The binder covers a largely helical surface of the DNA repair protein RecR from Psychrobacter. Two mostly nonpolar helical patches, edged with charged residues, lie beside a short strand and several loops. The starting design is an 89-residue minibinder.

Target sequence: MALHLLSKKRPQGMALAQALDEAMRDIVECQRCHSFSDEAVCPLCQDPRRDDGLLCVVETAADVMAIEQTAGYRGRYFVLGGHLSPIDGISADDLNIDQLVWRVKQEPVEEIILATGTTVEGQTTAHFISEAVSRHVNKVTRLAQGDTDGRRA

Starting binder sequence: DDPAREFVRTFVRIFVENDDDTEEEYAEAFKELLSAIPKNNLQLYYLIAKKLLKKFDPGSDAAFFIKEFIEELEESFRRLFRRRRRSRR

Co-folded model of the target and the binder:
Amino acid sequence: MALHLLSKKRPQGMALAQALDEAMRDIVECQRCHSFSDEAVCPLCQDPRRDDGLLCVVETAADVMAIEQTAGYRGRYFVLGGHLSPIDGISADDLNIDQLVWRVKQEPVEEIILATGTTVEGQTTAHFISEAVSRHVNKVTRLAQGDTDGRRA
Amino acid sequence: DDPAREFVRTFVRIFVENDDDTEEEYAEAFKELLSAIPKNNLQLYYLIAKKLLKKFDPGSDAAFFIKEFIEELEESFRRLFRRRRRSRR
């Protein structure tokens, strides 16, 4: 049984490993939003129809995919790479917060939409970012989120 | 550890160590793979899977596995968004 599996699956496993290695070499972080991409600037950031005045700040690139599936958002994205976590030792320096602040100083961002998670860590992160950027933009808002999924509302 | 190496190890383990037996065994392996992926890397794995699909014959077992994994990731993205919207009123 084990010998059969090794003889049958080994060439497929090697082909898979080679294809994965090639894919990993092609994928980079987008220079604008920090999502993963085949290109230095991802297709979403290249889309000229997107509203440059709206910047949605998320914890992960998965959040970008989630929001995009609704087809309702027409602004740009920024990926933090996580959330603040004193327990896990994750501070602002471990996230893309400095890059976010730099971007809002250099670009015509009118509104920042904070779409971090519903946990205490996500709310803490949103509060920290709001304080860091509020003097550089006209408006800071929070996306209505499922924090009531874990609370009675 | 490197998310790309974790993806390679997970795919090779499932593809090499699992027999091509049943849809139930594939579905269980996909769920295990998804649960092992850090949230920060779900989109990375989605891109990797999309690129991999192009490397395999559309009718092959590898292509079937990759397509099922992509579909599970897309469903995970939909569930993530639905949790965010339930707080409205």

The binder's first and third helices cover the patch around target Leu16, Leu20 and Met24, the third also reaches target Phe36, and the fourth lies along target Ala62 to Thr70. All structures and binding effects here are computational predictions, with nothing measured in the laboratory. Each mutant of the binder is compared with the reference, the best design so far, initially the starting one.

Asp20Tyr, Leu80Pro and Arg83Lys together flag a possible loss of predicted affinity. The mutant cannot be placed reliably on the target. Only Leu80 had steady contacts, with target Ala62, Asp63 and Ala66. Proline disrupts helices, making it the likeliest culprit, though it is not tested alone.

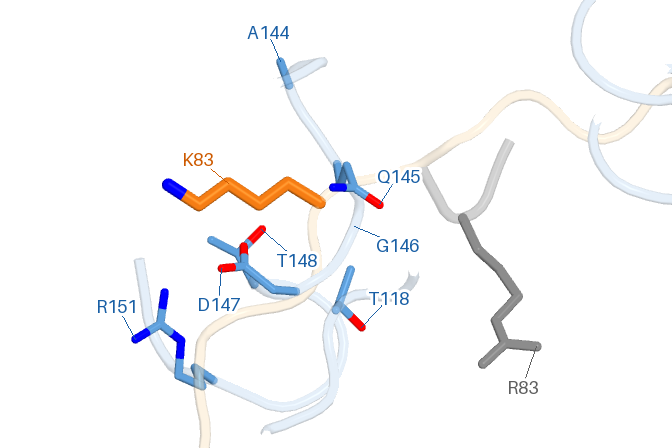
Arg83Lys near target Gln145, Gly146 and Asp147, with the mutant laid onto the earlier pose, the old side chain gray, the new one orange and the target blue. The close-ups each come from a single predicted structure, whose polar contacts are dashed; a bond that most other predictions lack is treated as absent in the text.

Against the target, Phe7His, Leu80Ala and Phe81Glu make for a far worse predicted binder. Phe7 lay against target Leu20, Leu80 against target Ala62, Asp63 and Ala66, and Phe81 against target Ala66, Ile67 and Thr70. No dependable pose remains, plausibly because large nonpolar side chains become smaller or polar all at once.

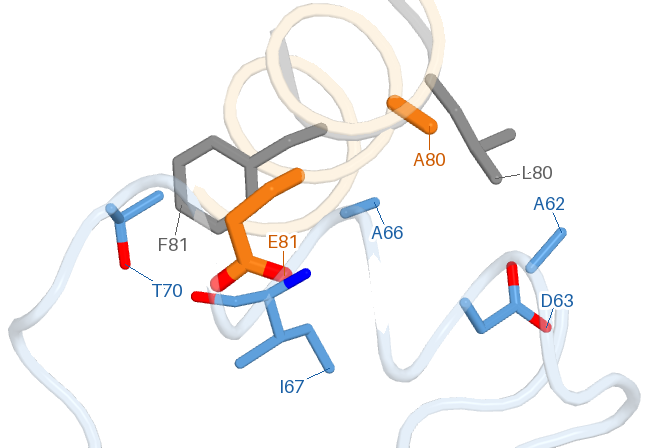
Phe81Glu and Leu80Ala beside target Ala62, Ala66 and Ile67, with the mutant laid onto the earlier pose.

Carrying Arg78Lys, the binder is expected to attach less firmly. Arg78 hydrogen-bonded to target Gln69 through its backbone, and the mutant's placement is uncertain. Lysine keeps both that backbone and the positive charge, so the contacts do not explain the loss.

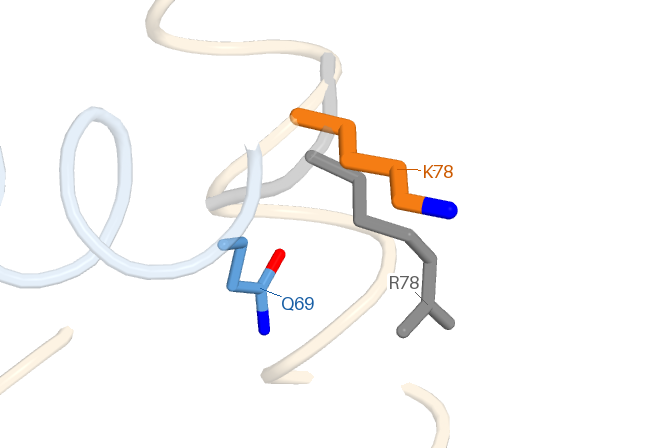
Arg78Lys beside target Gln69.

Glu74Lys is a probable impairment to predicted binding. Glu74 also used its backbone to bond to target Gln69, and again no trustworthy pose emerges. Reversing the charge might disturb the binder's own helix, but that is conjecture.

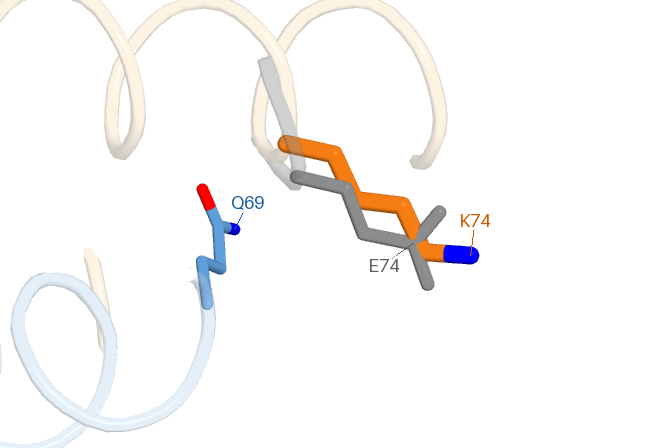
Glu74Lys beside target Gln69.

The Phe81Tyr mutant is predicted to engage the target more strongly, and it becomes the reference. The ring stays on target Ala66 and Thr70 but leaves Ile67. Binder Leu47 picks up target Ser37 and binder Phe56 picks up target Ala15, while binder Lys51 loses its packing on target Asp26. Tyrosine may suit this partly polar edge by keeping the ring and adding a hydroxyl, although no new hydrogen bond appears.

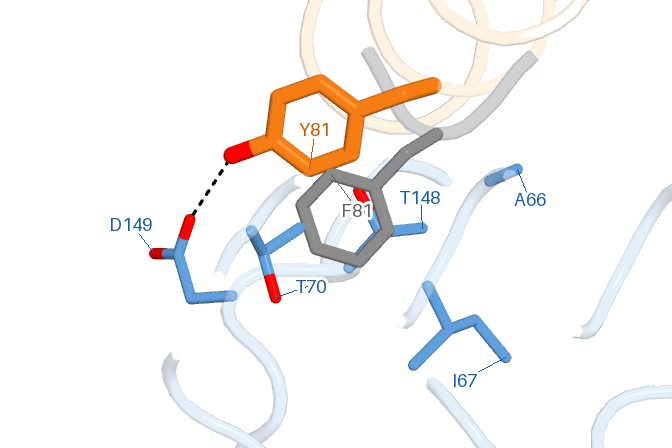
Phe81Tyr among target Ala66, Ile67, Thr70 and Asp149.

Leu42Tyr flags a possible large loss of predicted affinity. In the reference, Leu42 rests on target Ala62, whereas the mutant has no convincing position on the target. Contact with an alanine brings the target's backbone close, so there may be no room for a long, rigid ring.

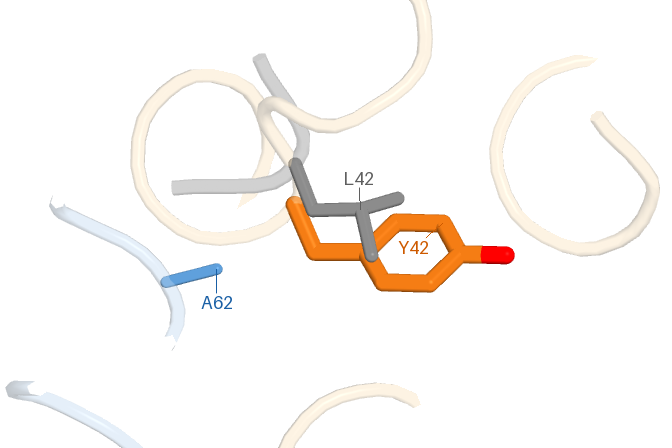
Leu42Tyr beside target Ala62.

Asp21His, Gln43Asn and Arg88Lys make for a far worse binder in the model. Asp21 formed a salt bridge with target Lys9, and Arg88 only brushed target Gln145. Gln43 hydrogen-bonded to the backbone of target Phe36 while nestling against that residue, Ala61 and Met65. The mutant's pose is unresolved. Asparagine, one carbon shorter, may not reach that backbone, but removing the charge at position 21 could matter too.

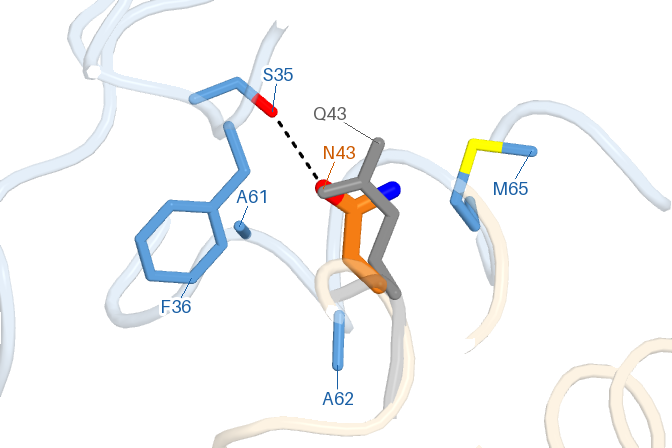
Gln43Asn among target Phe36, Ala61 and Met65.

With Ala4Ile, the binder should attach about as firmly as the reference, by prediction. Both side chains touch target Met24. The pose shifts and binder Phe77 gains target Gln69, yet the extra bulk at position 4 finds no new partner, which may be why it adds nothing.

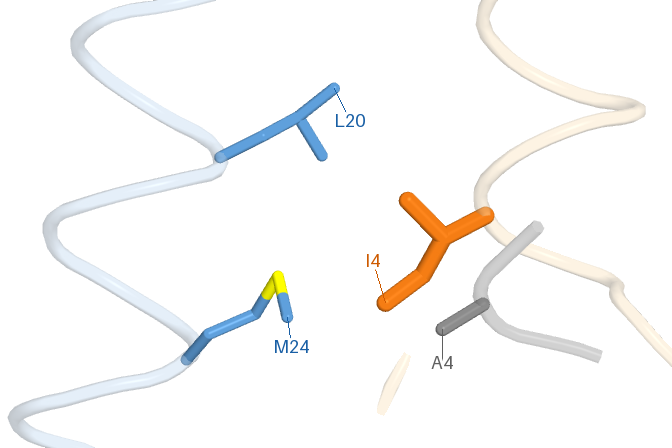
Ala4Ile near target Leu20 and Met24.

Asn40Tyr, Phe77Trp and Arg84Ala are a probable severe impairment to modelled binding. Asn40 skimmed target Phe36, Thr60, Gly81 and Gly82, and Phe77 sat on target Ala62 and Met65. Arg84 made a salt bridge with target Asp63 and hydrogen bonds to the backbone of target Ala115 and Gly146. No reliable complex results. Either larger ring could crowd the interface, and alanine could leave a gap, but these effects cannot be separated.

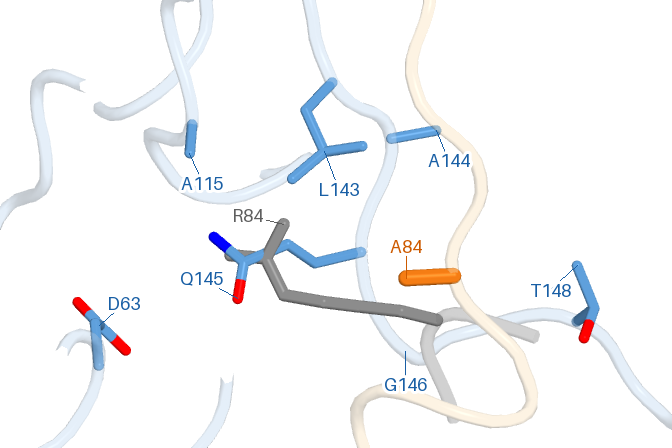
Arg84Ala near target Asp63, Ala115 and Gly146.

The Val12Ile mutant is predicted to engage the target about as strongly as the reference. Valine grazed target Leu16, and isoleucine, one carbon larger, settles against it. Binder Phe15 gains target Gln12 and binder Val16 gains target Lys9, but binder Leu52 and Phe56 lose target Leu16 and Ala15, respectively. The gains and losses seem to cancel.

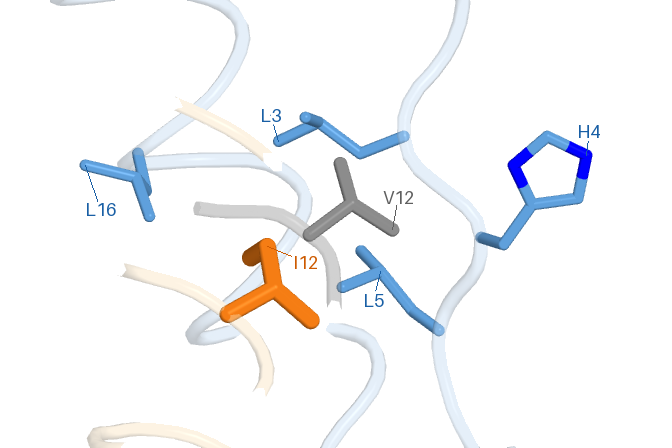
Val12Ile near target Leu5 and Leu16.

Phe56Tyr, Asp61Ile and Tyr81Gln flag a possible steep drop in predicted affinity. Phe56 covered target Gln12, Ala15 and Leu16, Tyr81 covered target Ala66 and Thr70, and Asp61 had no lasting contact. The model cannot settle on a pose. Losing the ring at position 81 is a plausible cause, as is bringing a hydroxyl near target Leu16.

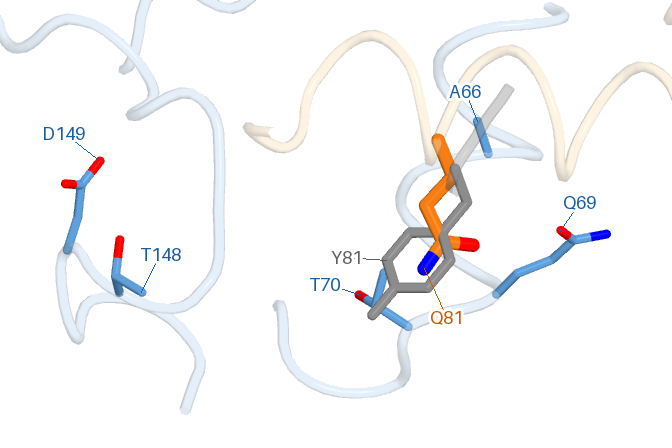
Tyr81Gln near target Ala66, Gln69 and Thr70.

Val16Leu, Leu52Ala and Arg84Leu make for a far better predicted binder, which becomes the reference. Binder Val16 only just reached target Gly13, whereas leucine lies against both Gly13 and Lys9. Ala52 keeps target Ala19 and Leu20 but releases target Leu16. Leu84 trades arginine's salt bridge and hydrogen bonds for packing on target Asp63 and Ile67.

Meanwhile, binder Val8 gains target Ala17 and binder Val12 gains target Gly13 and Leu16, while binder Phe7 leaves target Leu20 and binder Arg78 loses its bond to target Gln69. The smaller residue at 52 may let the first helix seat closer while the leucines add nonpolar contact, but the credit belongs to the set.

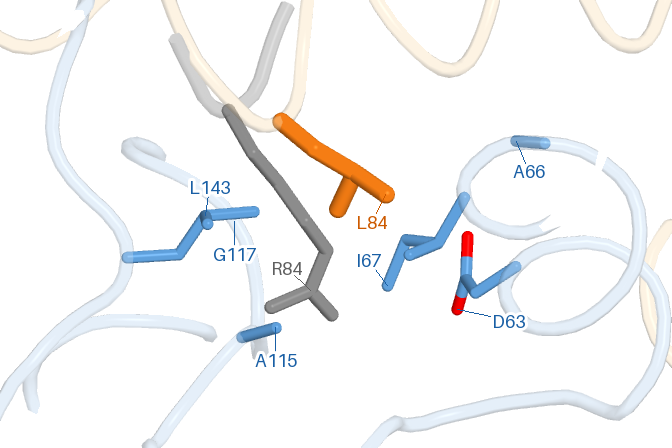
Arg84Leu near target Asp63, Ile67 and Ala115, with the old binder laid onto the new pose.

Carrying Ile66Leu, Arg85Phe and Arg88His, the binder is expected to hold about as firmly as the reference. Position 66 touches target Leu16 either way, and His88 makes only a glancing new contact with target Thr118. Phe85 gives up a salt bridge with target Asp149 and a backbone bond with target Gln145 to lie along target Leu143 to Gln145, apparently an even exchange. Binder Ile48 gains target Ala23, while binder Leu84 loses target Asp63.

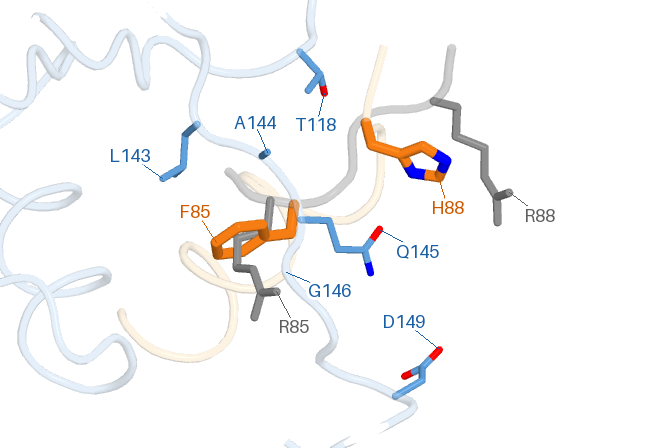
Arg85Phe and Arg88His near target Thr118, Leu143, Gln145 and Asp149.

Val12Arg, Lys39Leu and Glu74Lys are a probable major impairment to predicted binding. Val12 fitted against target Gly13, Leu16 and Ala17, but arginine keeps only Ala17, and binder Phe15 lifts off target Gln12, Gly13 and Leu16. Leu39 leaves target Thr60 and skims Ala62. Lys74 contacts target Gln69 more than glutamate did, and the first helix gains some contacts elsewhere. A long, charged residue in the snug site at 12 looks disruptive, but Glu74Lys was unfavorable alone and may share the blame.

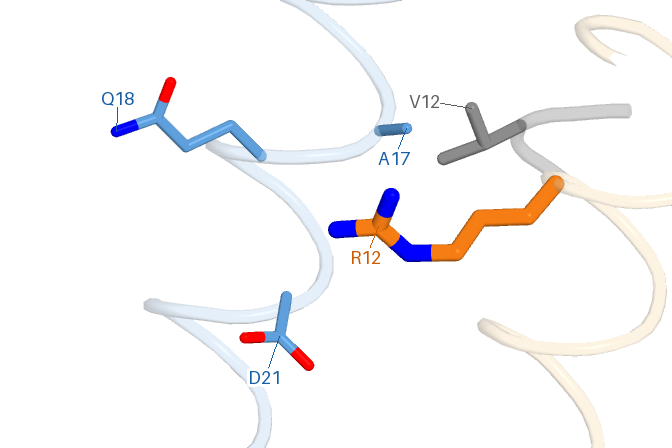
Val12Arg near target Ala17, Gln18 and Asp21, with the old binder laid onto the new pose.

The mutant with Asn18Tyr, Asp61Tyr and Arg86His is predicted to bind about as strongly as the reference. Position 18 keeps its backbone bond to target Lys9. Asp61 grazed target Gln12, and tyrosine instead leans on target Lys9, while His86 loses the backbone bond to target Thr118. These peripheral changes may be small or offsetting.

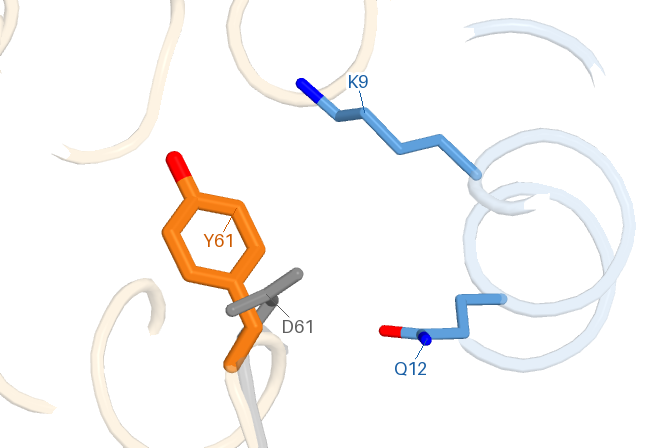
Asp61Tyr beside target Lys9 and Gln12.

Ile48Val, Ala52Val and Glu74Asn flag little or no change in predicted affinity. Val48 keeps target Leu20 and Met24, exchanging Ile27 for Ala23, and Val52 keeps target Ala19 and Leu20. Asn74 hydrogen-bonds to target Gln69, while binder Asn40 loses its bond to the backbone of target Gly81. The nonpolar patch seems to accept modest changes in size.

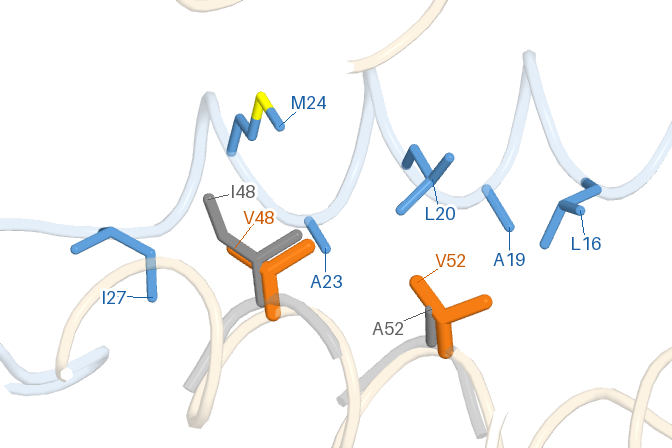
Ile48Val and Ala52Val against target Ala19, Leu20, Ala23 and Met24.

Phe15Gln, Asn18Tyr and Ile48Met make for a worse computed binder. Phe15 spanned target Lys9, Gln12, Gly13 and Leu16 and made a backbone bond to Lys9, whereas glutamine retains only target Leu16. Met48 keeps target Leu20 and Met24 but loses Ile27, and Tyr18 keeps its bond to target Lys9. Because Asn18Tyr and the loss of Ile27 contact both appeared in neutral mutants, the missing ring at 15 is the leading suspect.

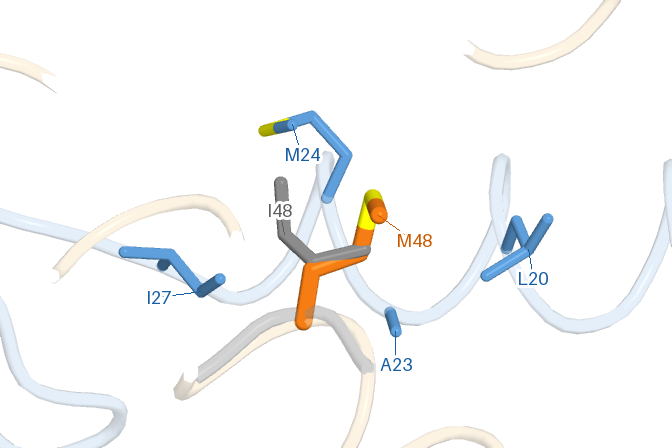
Ile48Met among target Leu20, Met24 and Ile27.

With Lys39Phe, Leu80Ile and Arg86Glu, the binder is expected to attach about as firmly as the reference. Phe39 only brushes target Thr60, where lysine packed, and Ala62. Ile80 keeps target Asp63 and Ala66 but loses Ala62. Glu86 loses the backbone bond to target Thr118, and binder Arg85 loses its salt bridge with target Asp149, suggesting that these tail contacts contribute little.

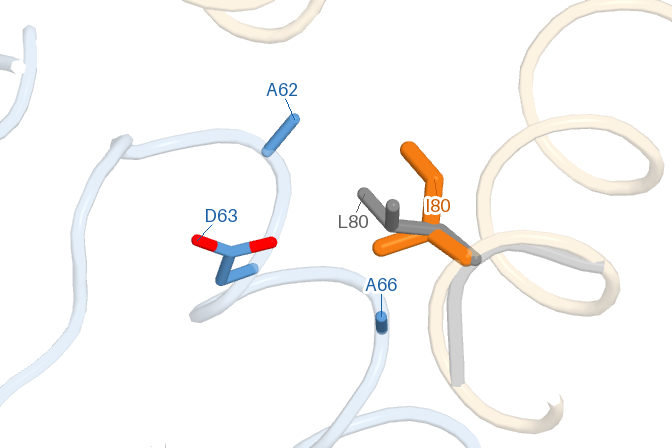
Leu80Ile beside target Ala62, Asp63 and Ala66.

The best design carries Val16Leu, Leu52Ala, Phe81Tyr and Arg84Leu. It is predicted to bind far better than the starting design, and its interface is modelled with confidence.

Final binder sequence: DDPAREFVRTFVRIFLENDDDTEEEYAEAFKELLSAIPKNNLQLYYLIAKKALKKFDPGSDAAFFIKEFIEELEESFRRLYRRLRRSRR

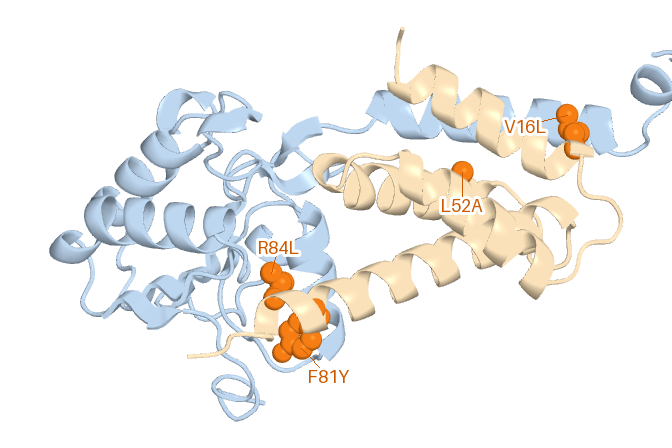
The final complex, with the target pale blue, the binder pale orange and the side chains that differ from the start as orange spheres.

The predictions favor close nonpolar cover of both helical patches. Over target Lys9 to Ile27, that means valine or isoleucine at binder position 12, phenylalanine at 15, leucine at 16, isoleucine or valine at 48, and alanine or valine at 52. Over target Ala62 to Thr70, it means leucine at 42, phenylalanine at 77, leucine or isoleucine at 80, tyrosine at 81 and leucine at 84. The best design also keeps binder Gln43 bonded to the backbone of target Phe36, binder Lys51 paired with target Asp26 and Asp38, and binder Lys55 paired with target Glu22. Position 4 and the tail from 85 onward appear more forgiving.

Single mutations argue against tyrosine at 42 and lysine at 74 or 78. Combined mutants suggest, less certainly, avoiding proline or alanine at 80, a shorter side chain at 43, and charged or polar replacements for Val12, Phe15 or the ring at 81.